# Antibody Fv variants against a rhodanese domain-containing protein

The surface that this Fv covered on its target, a rhodanese domain-containing protein, consisted mostly of loops, bordered by a few helix and strand residues. It was a largely polar patch, rich in serine and histidine, with a proline to pack against and exposed backbone available for hydrogen bonding.

Target sequence: MKTSNQLVDEAKSKIKEISIQDLKSKSSNPHIILIDIREPDEYQAGYIEHAVNMPRGVLEMRIHQHPSVLQHCDTLVALEALSQHEIYLICRSGGRSALAALSLQNMGFPHVFSIAGGMQAWQDANFPIVQ

Starting Fv: VH: QVQLVQSGAEVKKPGSSVKVSCKASGGSFTDLIFHWVRQAPGQGLEYLGYIKVILNWRNYNEKFKGRVTITADKSTSTAYMELSSLRSEDTAVYYCARENYYGPGNLNNYWGQGTMVTVSS VL: DVVMTQSPLSLPVTLGQPASISCRSSQSLVSNVGINYLYWFQQRPGQSPRRLIYKASELSSGVPDRFSGSGSGTDFTLKISRVEAEDVGVYYCMQSIQIPFTFGQGTKLEIK

Here is the predicted structure of the unmutated complex.
């Protein structure tokens, strides 16, 4: 049996993490995709401007419906279009986003990043949020 | 072919506002990011901000202290930049430029012809 | 803001000779996937800017192959292998790694 911490640590060894400072420098850039994978009530309580909410539990099933690629009717075409972007995943503390990053890599996304420390680190640094 | 046609030159008094239009033709309007850039006479280029049309996302150069507003109207395929509380140093040619949001989006760089805005008392 | 510094600011060149313009950024322009978010624009007299180079080294469609871009990180170069009369104008580098996008001061290329 593995604990959640052991599972997350294994995922972190296989995925790319970046700091909240790195994300802060890029979060307003129109060419990246920022996905907040927290539950809707967490997101509604405060989020990073331009983050799209796609809860962890449905991320893989719904990511092709990201607003930026909705014009593509074919799922595989939408996924390919989305995969051309740097995709940043944020959750509360970095655990869920590490697991999600590994899952998206297994789907074939080449440029997926998990935000170390998540929204907790972002807020602790007094970085901007919107409601 | 792809074109960006901007509204005509304007002369404005200090303290007023100006709204410059940028009409896009060719391609899908909702797939676009519009950038606004200005150039004071004899000076270099200065970035104002963008709108990502499909998401209605905007971001502005903080230098303008909330004086700039960028919008898009899908029904007319037109992007707008409004600058309020005009000052004499806002005298410049204002350009719109577009790129495609995804795919090789940074490859499509089309600029409007520019709009001269003169601020004088 | 990322400060972009161009050198030289004035560049008189004899027709048919090479030209080189340097651009330096105050911080790295390399993305998390190794792409350099650096552009080169040309502004001919009385015209809007035109993109020449994107991603530091990629030639835009319709741009003659006598133009090339190189460099990585903080140091970038635009080269013209043989200057032609139509190349007169001001050249700008621009970074697009963070908002606001910022431009170099411009380099005015003139024929001697």
């Amino acid at each position: 049996m593995k604990t959640s911490n052991q599972l997350v640590d294994e995922a972190k060894s296989k995925i790319k993490e970046i700091s909240i400072q790195d994300l802060k420098s890029k979060s307003s850039n129109p060419h990246i995709i920022l996905i907040d994978i927290r539950e809707p009530d967490e997101y509604q309580a405060g989020y990073i401007e331009h983050a799209v909410n796609m809860p962890r539990g449905v991320l893989e099933m719904r990511i092709h419906q990201h607003p930026s690629v909705l014009q593509h009717c074919d799922t595989l075409v939408a996924l390919e279009a989305l995969s051309q972007h740097e995709i940043y995943l944020i959750c509360r503390s970095g655990g869920r986003s590490a697991l999600a990053a590994l899952s998206l890599q297994n789907m074939g996304f080449p440029h997926v990043f998990s935000i170390a420390g998540g929204m907790q680190a972002w807020q602790d640094a007094n970085f901007p949020i919107v409601q | 072919q792809v074109q960006l046609v901007q509204s005509g030159a304007e002369v404005k008094k200090p303290g007023s506002s100006v709204k410059v239009s940028c009409k896009a033709s060719g391609g899908s309007f909702t797939d676009l990011i519009f950038h606004w850039v200005r150039q004071a006479p004899g000076q270099g280029l200065e970035y104002l901000g963008y709108i990502k049309v499909i998401l209605n996302w905007r971001n502005y150069n903080e230098k303008f202290k909330g004086r700039v507003t960028i919008t898009a109207d899908k029904s007319t395929s037109t992007a707008y930049m409004e600058l309020s509380s005009l000052r004499s140093e806002d005298t410049a040619v204002y350009y719109c430029a577009r790129e495609n949001y995804y795919g090789p989006g940074n490859l499509n760089n089309y600029w409007g012809q520019g709009t001269m805005v003169t601020v004088s008392s | 803001d990322v400060v972009m510094t161009q050198s030289p600011l004035s560049l008189p060149v004899t027709l048919g000779q090479p030209a080189s313009i340097s651009c330096r950024s105050s911080q790295s322009l390399v993305s998390n996937v190794g792409i350099n978010y650096l552009y080169w624009f040309q502004q001919r007299p009385g015209q809007s800017p035109r993109r020449l180079i994107y991603k530091a080294s990629e030639l835009s469609s319709g741009v003659p192959d006598r133009f090339s871009g190189s460099g990585s990180g903080t140091d970038f170069t635009l080269k013209i292998s043989r200057v032609e009369a139509e190349d007169v104008g001001v050249y700008y580098c621009m970074q697009s790694i963070q908002i606001p996008f910022t431009f170099g001061q411009g380099t005015k290329l003139e024929i001697k």

Nothing was measured in the lab; the structures and the effect of each mutation were all computed predictions. Binder residues are marked HC (heavy chain) or LC (light chain) and numbered sequentially along each chain, and unmarked residues belong to the target.

At the start, CDR-H2, CDR-H3 and CDR-L3 surrounded the target loop from Ser28 to His31. The heavy chain also reached the stretch from Pro67 to His72, while CDR-L1 lay against Glu86, Tyr88, His111 and Phe113.

## 1. HC Y50R + R58P

In CDR-H2, HC Tyr50 hydrogen-bonded to the Ser28 backbone and rested on Pro30, while HC Arg58 only grazed His50. Changing them to arginine and proline was predicted to weaken binding severely. The mutant could not be placed reliably, so the cause was unclear: losing the ring and constraining the backbone with proline were both plausible.

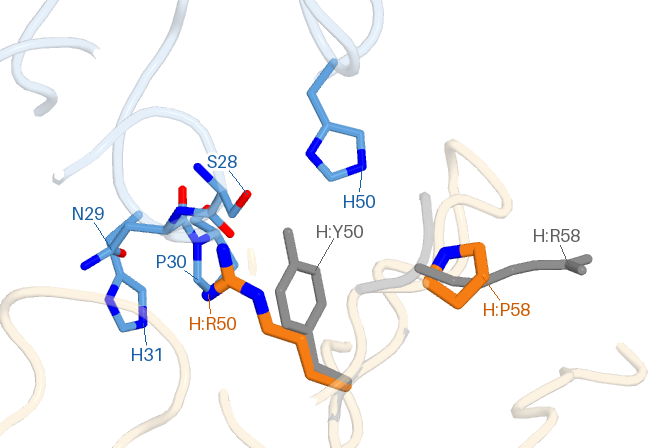
HC Y50R + R58P is laid onto the starting pose near Ser28, Pro30 and His50, with old side chains gray, new ones orange and target residues blue. Only one of the repeated predictions is pictured each time, with dashes for its possible hydrogen bonds; a bond that most other predictions lack is treated as absent in the text.

## 2. LC V33L

LC Val33 of CDR-L1 sat against Glu86, His111 and Phe113. With leucine there, the Fv came out far behind the starting design in the prediction. No dependable binding geometry emerged, but the site may have had too little room for a longer side chain.

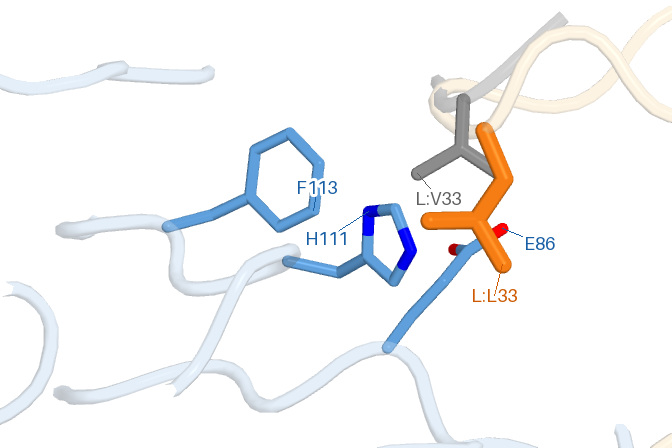
LC V33L is shown beside Glu86, His111 and Phe113.

## 3. HC Y50R + Y102F

Arginine again replaced HC Tyr50 over Ser28 and Pro30, and phenylalanine replaced HC Tyr102, a CDR-H3 residue that hydrogen-bonded to Gln71 and touched His72. The modelled interaction got much weaker, and the starting design remained the current lead. There was no trustworthy pose to inspect. Suspicion fell on HC Y50R, shared with the first mutant, although it was never tested alone.

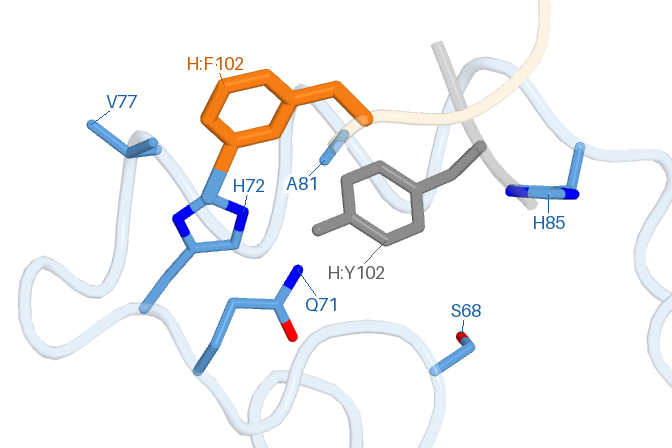
HC Y102F is shown with Ser68, Gln71, His72 and Ala81.

## 4. HC K52Q

HC Lys52 in CDR-H2, which donated a hydrogen bond to the Pro30 backbone, became glutamine. This mutant was predicted to bind more tightly and became the current lead.

The glutamine itself hardly reached Pro30, but HC Ile33 now packed against His31, HC Trp57 met Ile32, and HC Tyr101 made a backbone hydrogen bond to His31. CDR-L3 gave up contacts with Asn29 and Pro30. Removing a long, charged side chain may have let the heavy chain settle more closely around the loop.

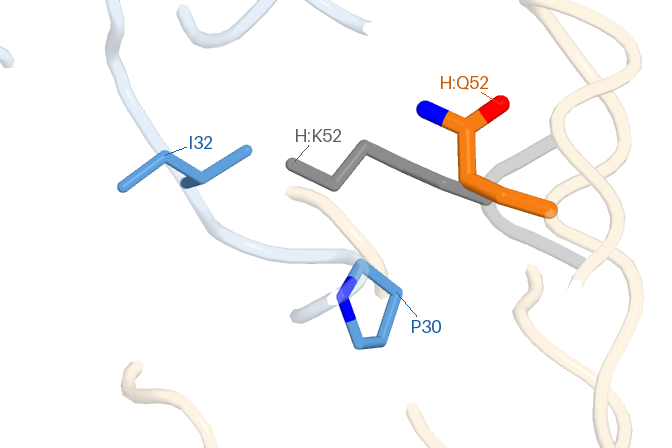
HC K52Q is shown next to Pro30 and Ile32.

## 5. LC V33S

Serine was placed at LC Val33, against Glu86, His111 and Phe113. The mutation was predicted to strengthen binding and was carried forward.

The serine let go of Phe113 but stayed against His111 and hydrogen-bonded to Glu86 through both side chain and backbone. Neighbouring LC Asn32 added a backbone bond to Glu86 too. A small hydroxyl group probably suited this carboxylate better than a hydrocarbon did, which would also fit the result with leucine.

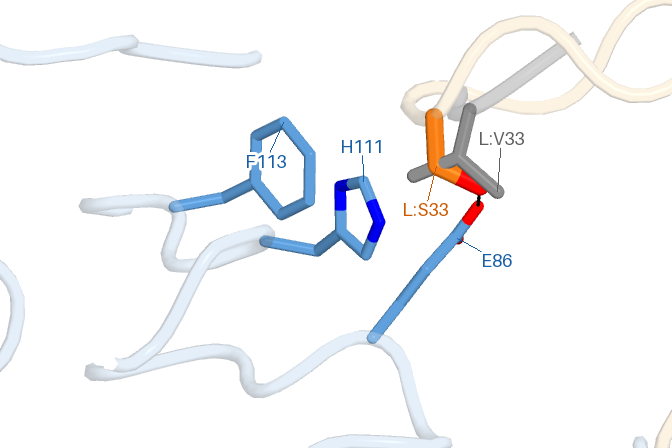
LC V33S is shown among Glu86, His111 and Phe113.

## 6. HC Q52V + G103R

In the current lead's model, HC Gln52 had come to hydrogen-bond to the Pro30 backbone, and HC Gly103 in CDR-H3 just brushed His31. With valine and arginine in their places, the mutant came out ahead in the prediction, and both mutations were kept.

The valine packed against Pro30, whereas the arginine remained only marginally in contact with His31. Elsewhere, HC Pro104 reached Gln84, LC Phe101 met Pro30, and LC Ile97 recovered its backbone bond to Asn29. A compact nonpolar group against the proline ring was an attractive explanation, but the two contributions could not be separated.

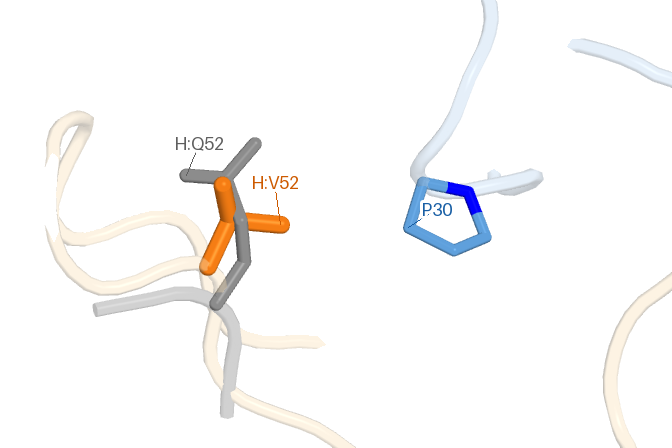
HC Q52V is shown beside Pro30.

## 7. HC W57R + L107T

HC Trp57 in CDR-H2 leaned on His50, and HC Leu107 in CDR-H3 had no consistent contact with the target. Substituting arginine and threonine was predicted to boost binding, making this mutant the current lead.

The arginine retained the His50 packing and hydrogen-bonded to the backbone of Ser27, Asn29 and Ile32. HC Asp31 bonded to Gln71 and HC Tyr101 packed against His31, although LC Phe101 left Pro30. A guanidinium group can engage several carbonyls at once, which likely helped on this loop. The threonine made no steady contact, but an indirect contribution remained possible.

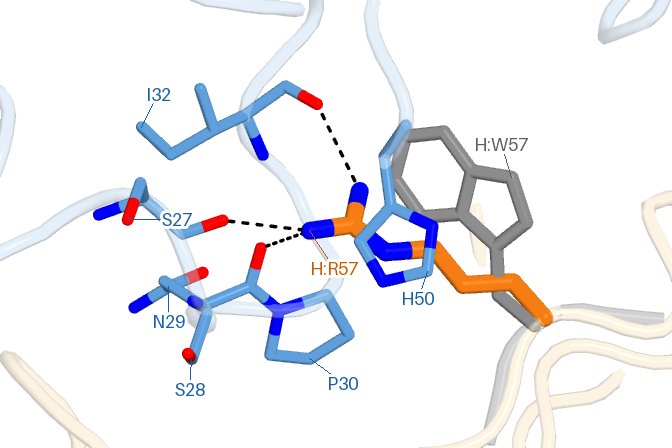
HC W57R is shown with Ser27, Asn29, Ile32 and His50.

## 8. HC Y102Q

By now HC Tyr102 hydrogen-bonded to the Ser68 backbone and lay against Ala81. Exchanging it for glutamine left predicted binding essentially unchanged, and the mutation was not adopted. Glutamine kept the Ser68 bond without the Ala81 contact, suggesting that the ring added little.

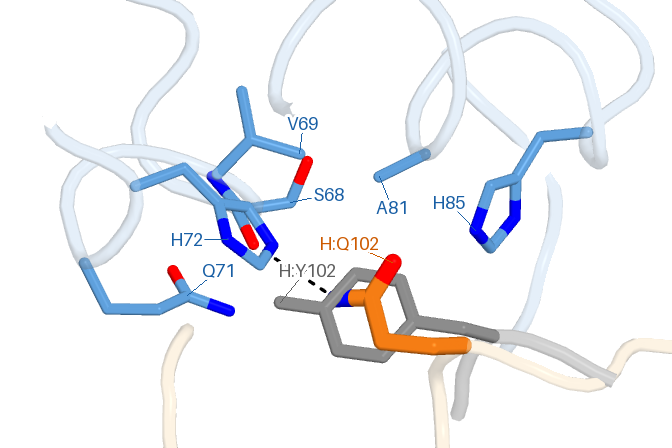
HC Y102Q is shown near Ser68, Gln71 and Ala81.

## 9. HC Y102S + LC Q98L

Serine replaced HC Tyr102 at Ser68 and Ala81, and leucine replaced LC Gln98, which skimmed Ser25 and Asn29 from CDR-L3. The pair came out about level with the current lead in the prediction and was set aside.

The serine lost the Ser68 bond and only grazed Gln84 and His85, while the leucine packed against Ser25. Either both positions were tolerant, or a gain at one offset a loss at the other.

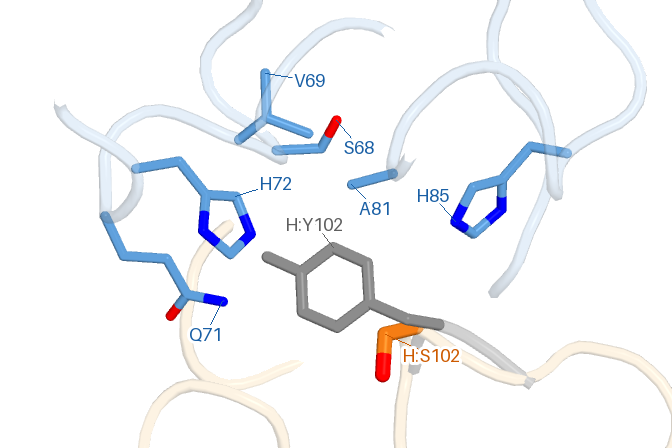
HC Y102S is shown with Ser68, Ala81 and His85.

## 10. HC I54M + P104E

HC Ile54 in CDR-H2 contacted Ser68 and Gln71, and HC Pro104 in CDR-H3 contacted His31 and Gln84. With methionine and glutamate there, the Fv was predicted to bind far more weakly.

Methionine held on to Ser68 and glutamate to His31, but their contacts with Gln71 and Gln84 disappeared. These modest losses did not explain so large an effect. The proline may have been shaping CDR-H3, or the new charge may have been costly to bury.

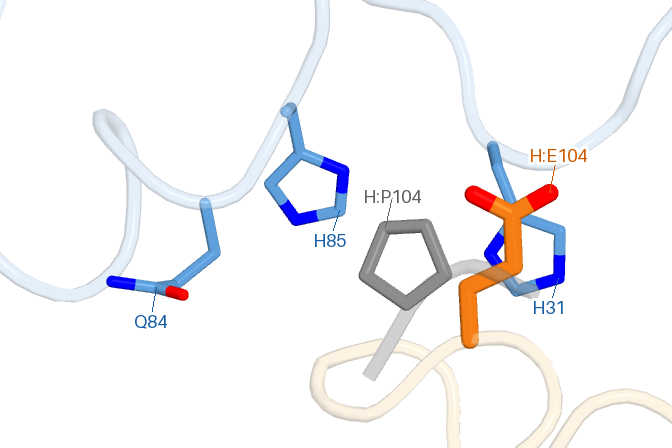
HC P104E is shown beside His31, Gln84 and His85.

## 11. HC E99Y + Y101R

Both of these CDR-H3 residues held His31: HC Glu99 hydrogen-bonded to it, and HC Tyr101 made a backbone bond to it while packing against His31, Ser68 and His85. Introducing tyrosine and arginine was predicted to diminish binding sharply. The complex had no reliable pose, so a disrupted hold on His31 was only an inference.

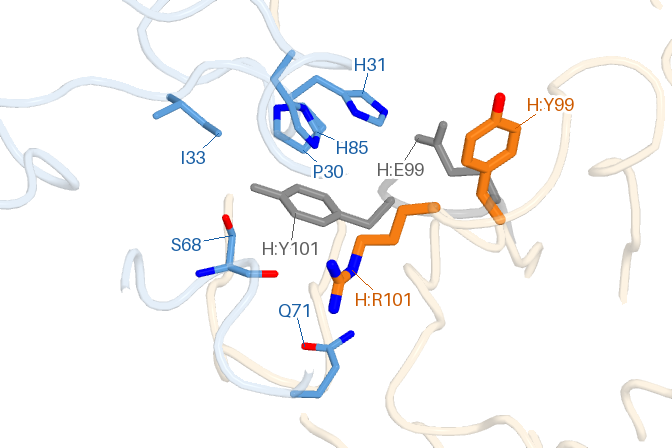
HC E99Y + Y101R is laid onto the current lead's pose near His31, Ser68 and His85.

## 12. LC I99L

LC Ile99 in CDR-L3, which rested on Ser28 and Pro30, became leucine. The modelled interaction was about as strong as before, so isoleucine stayed. Leucine touched only Ser28, but LC Phe101 picked up Pro30, perhaps compensating for the change in shape.

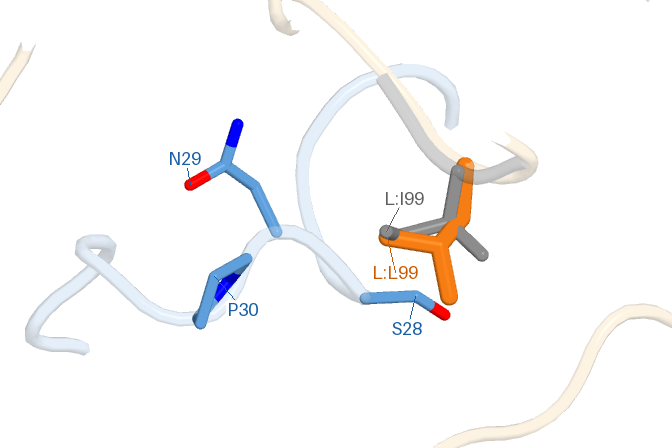
LC I99L is shown against Ser28, Asn29 and Pro30.

## 13. HC Y50L + Y101N

Leucine replaced HC Tyr50 at Ser28 and Pro30, and asparagine replaced HC Tyr101 among His31, Ser68 and His85. This mutant came out behind the current lead in the prediction.

Leucine still covered Pro30 but could not hydrogen-bond to Ser28. Asparagine made a backbone bond to His85 with none of the ring's packing. HC Ile33 also lost His31, and HC Val52 lost Pro30. Removing both rings probably loosened the fit around the central loop, though neither mutation could be blamed alone.

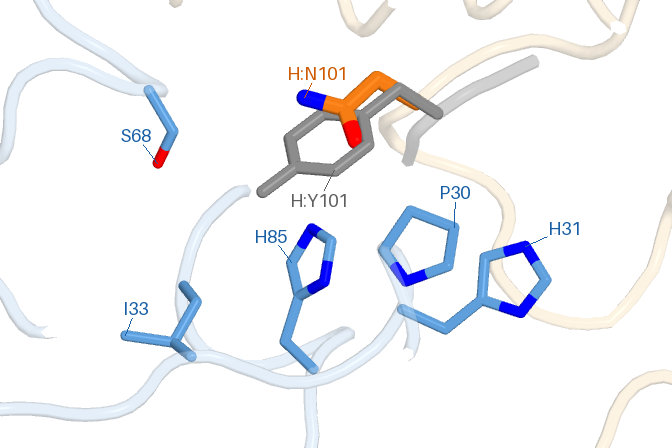
HC Y101N is shown with His31, Ser68 and His85.

## 14. HC N59Y

HC Asn59 in CDR-H2 hydrogen-bonded to Ser28. Tyrosine there was predicted neither to strengthen nor to weaken binding appreciably, and was not retained. It found no stable partner on the target, which suggested that the original bond was dispensable.

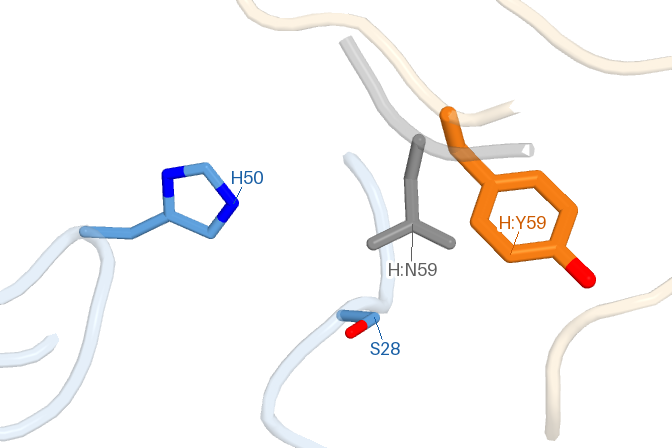
HC N59Y is shown near Ser28 and His50.

## 15. HC Y101F + LC N32P

HC Tyr101, against His31, Ser68 and His85, became phenylalanine. Proline replaced LC Asn32, which packed against Ile18 and Phe113 and hydrogen-bonded to Asp22, Tyr88 and Glu86. Predicted binding held roughly steady, and the current lead was unchanged.

Phenylalanine kept the packing with Ser68 and His85 and made backbone bonds to His31 and His85, so the hydroxyl seemed unnecessary. Proline lost the asparagine's hydrogen bonds but lay against Ile18, Lys26 and Phe113, and that packing may have made up the difference.

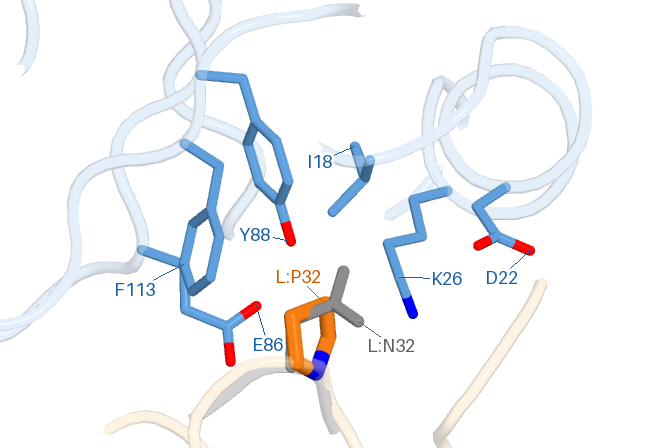
LC N32P is shown among Ile18, Asp22, Lys26, Glu86, Tyr88 and Phe113.

## 16. HC N59Q

HC Asn59, the partner of Ser28, was lengthened to glutamine. The mutant was predicted to bind about as tightly as the current lead and was not taken forward. Glutamine hydrogen-bonded to both Ser28 and His50, while HC Tyr101 lost its packing with His31. Together with the tyrosine result, this implied that hydrogen bonds from this position brought little net benefit.

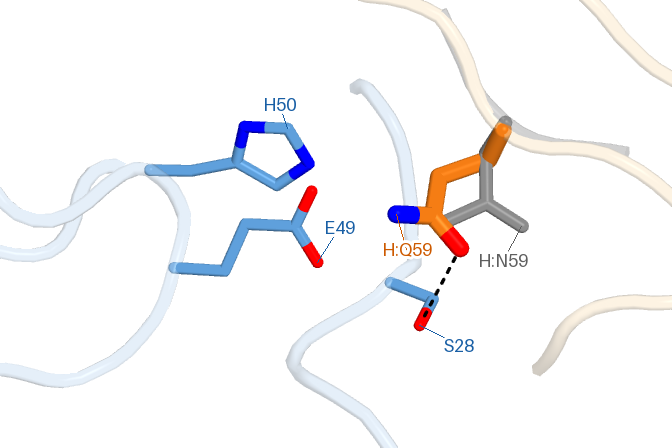
HC N59Q is shown beside Ser28, Glu49 and His50.

## 17. HC R57S + E99Y

Serine replaced HC Arg57, which bridged the backbone of Ser27, Asn29 and Ile32, and tyrosine replaced HC Glu99 at His31. The modelled interaction became far weaker, and no credible pose was found. Serine was presumably too short to span the loop, but HC E99Y had also accompanied the large drop in mutant 11, so either mutation or both could have been responsible.

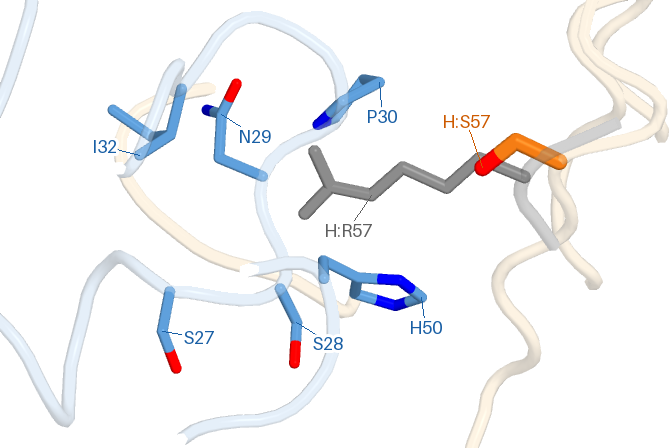
HC R57S is laid onto the current lead's pose beside Ser27, Asn29, Ile32 and His50.

## The best design and what the target favored

Mutant 7 was the best of the series and was predicted to bind far more tightly than the starting Fv. It differed from the start by HC K52V + W57R + G103R + L107T and LC V33S.

Final Fv: VH: QVQLVQSGAEVKKPGSSVKVSCKASGGSFTDLIFHWVRQAPGQGLEYLGYIVVILNRRNYNEKFKGRVTITADKSTSTAYMELSSLRSEDTAVYYCARENYYRPGNTNNYWGQGTMVTVSS VL: DVVMTQSPLSLPVTLGQPASISCRSSQSLVSNSGINYLYWFQQRPGQSPRRLIYKASELSSGVPDRFSGSGSGTDFTLKISRVEAEDVGVYYCMQSIQIPFTFGQGTKLEIK

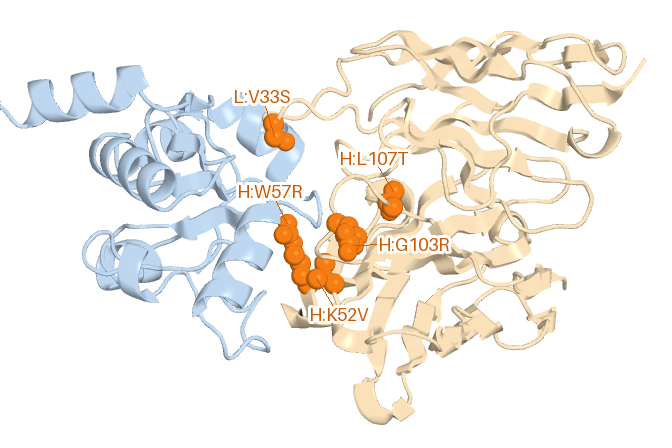
The whole final complex is shown with the target pale blue, the binder pale orange and the side chains that differ from the start as orange spheres.

The predictions favored a binder that enclosed the loop from Ser27 to Ile32. HC Tyr50 and a compact HC Val52 covered Pro30, HC Arg57 offered hydrogen bonds to the backbone, and HC Glu99 and an aromatic ring at HC 101 engaged His31 and its surroundings. Much of that evidence came from paired mutations. The cleanest single preferences were for glutamine over lysine at HC 52 and for a small polar serine at LC 33, facing Glu86.

HC 59, HC 102 and LC 99 tolerated change, as did LC 32 and LC 98 within pairs. The predictions argued against a larger hydrophobic residue at LC 33, and against combinations that put arginine at HC 50, put tyrosine at HC 99, removed the ring at HC 101, or replaced HC Ile54 and HC Pro104 together.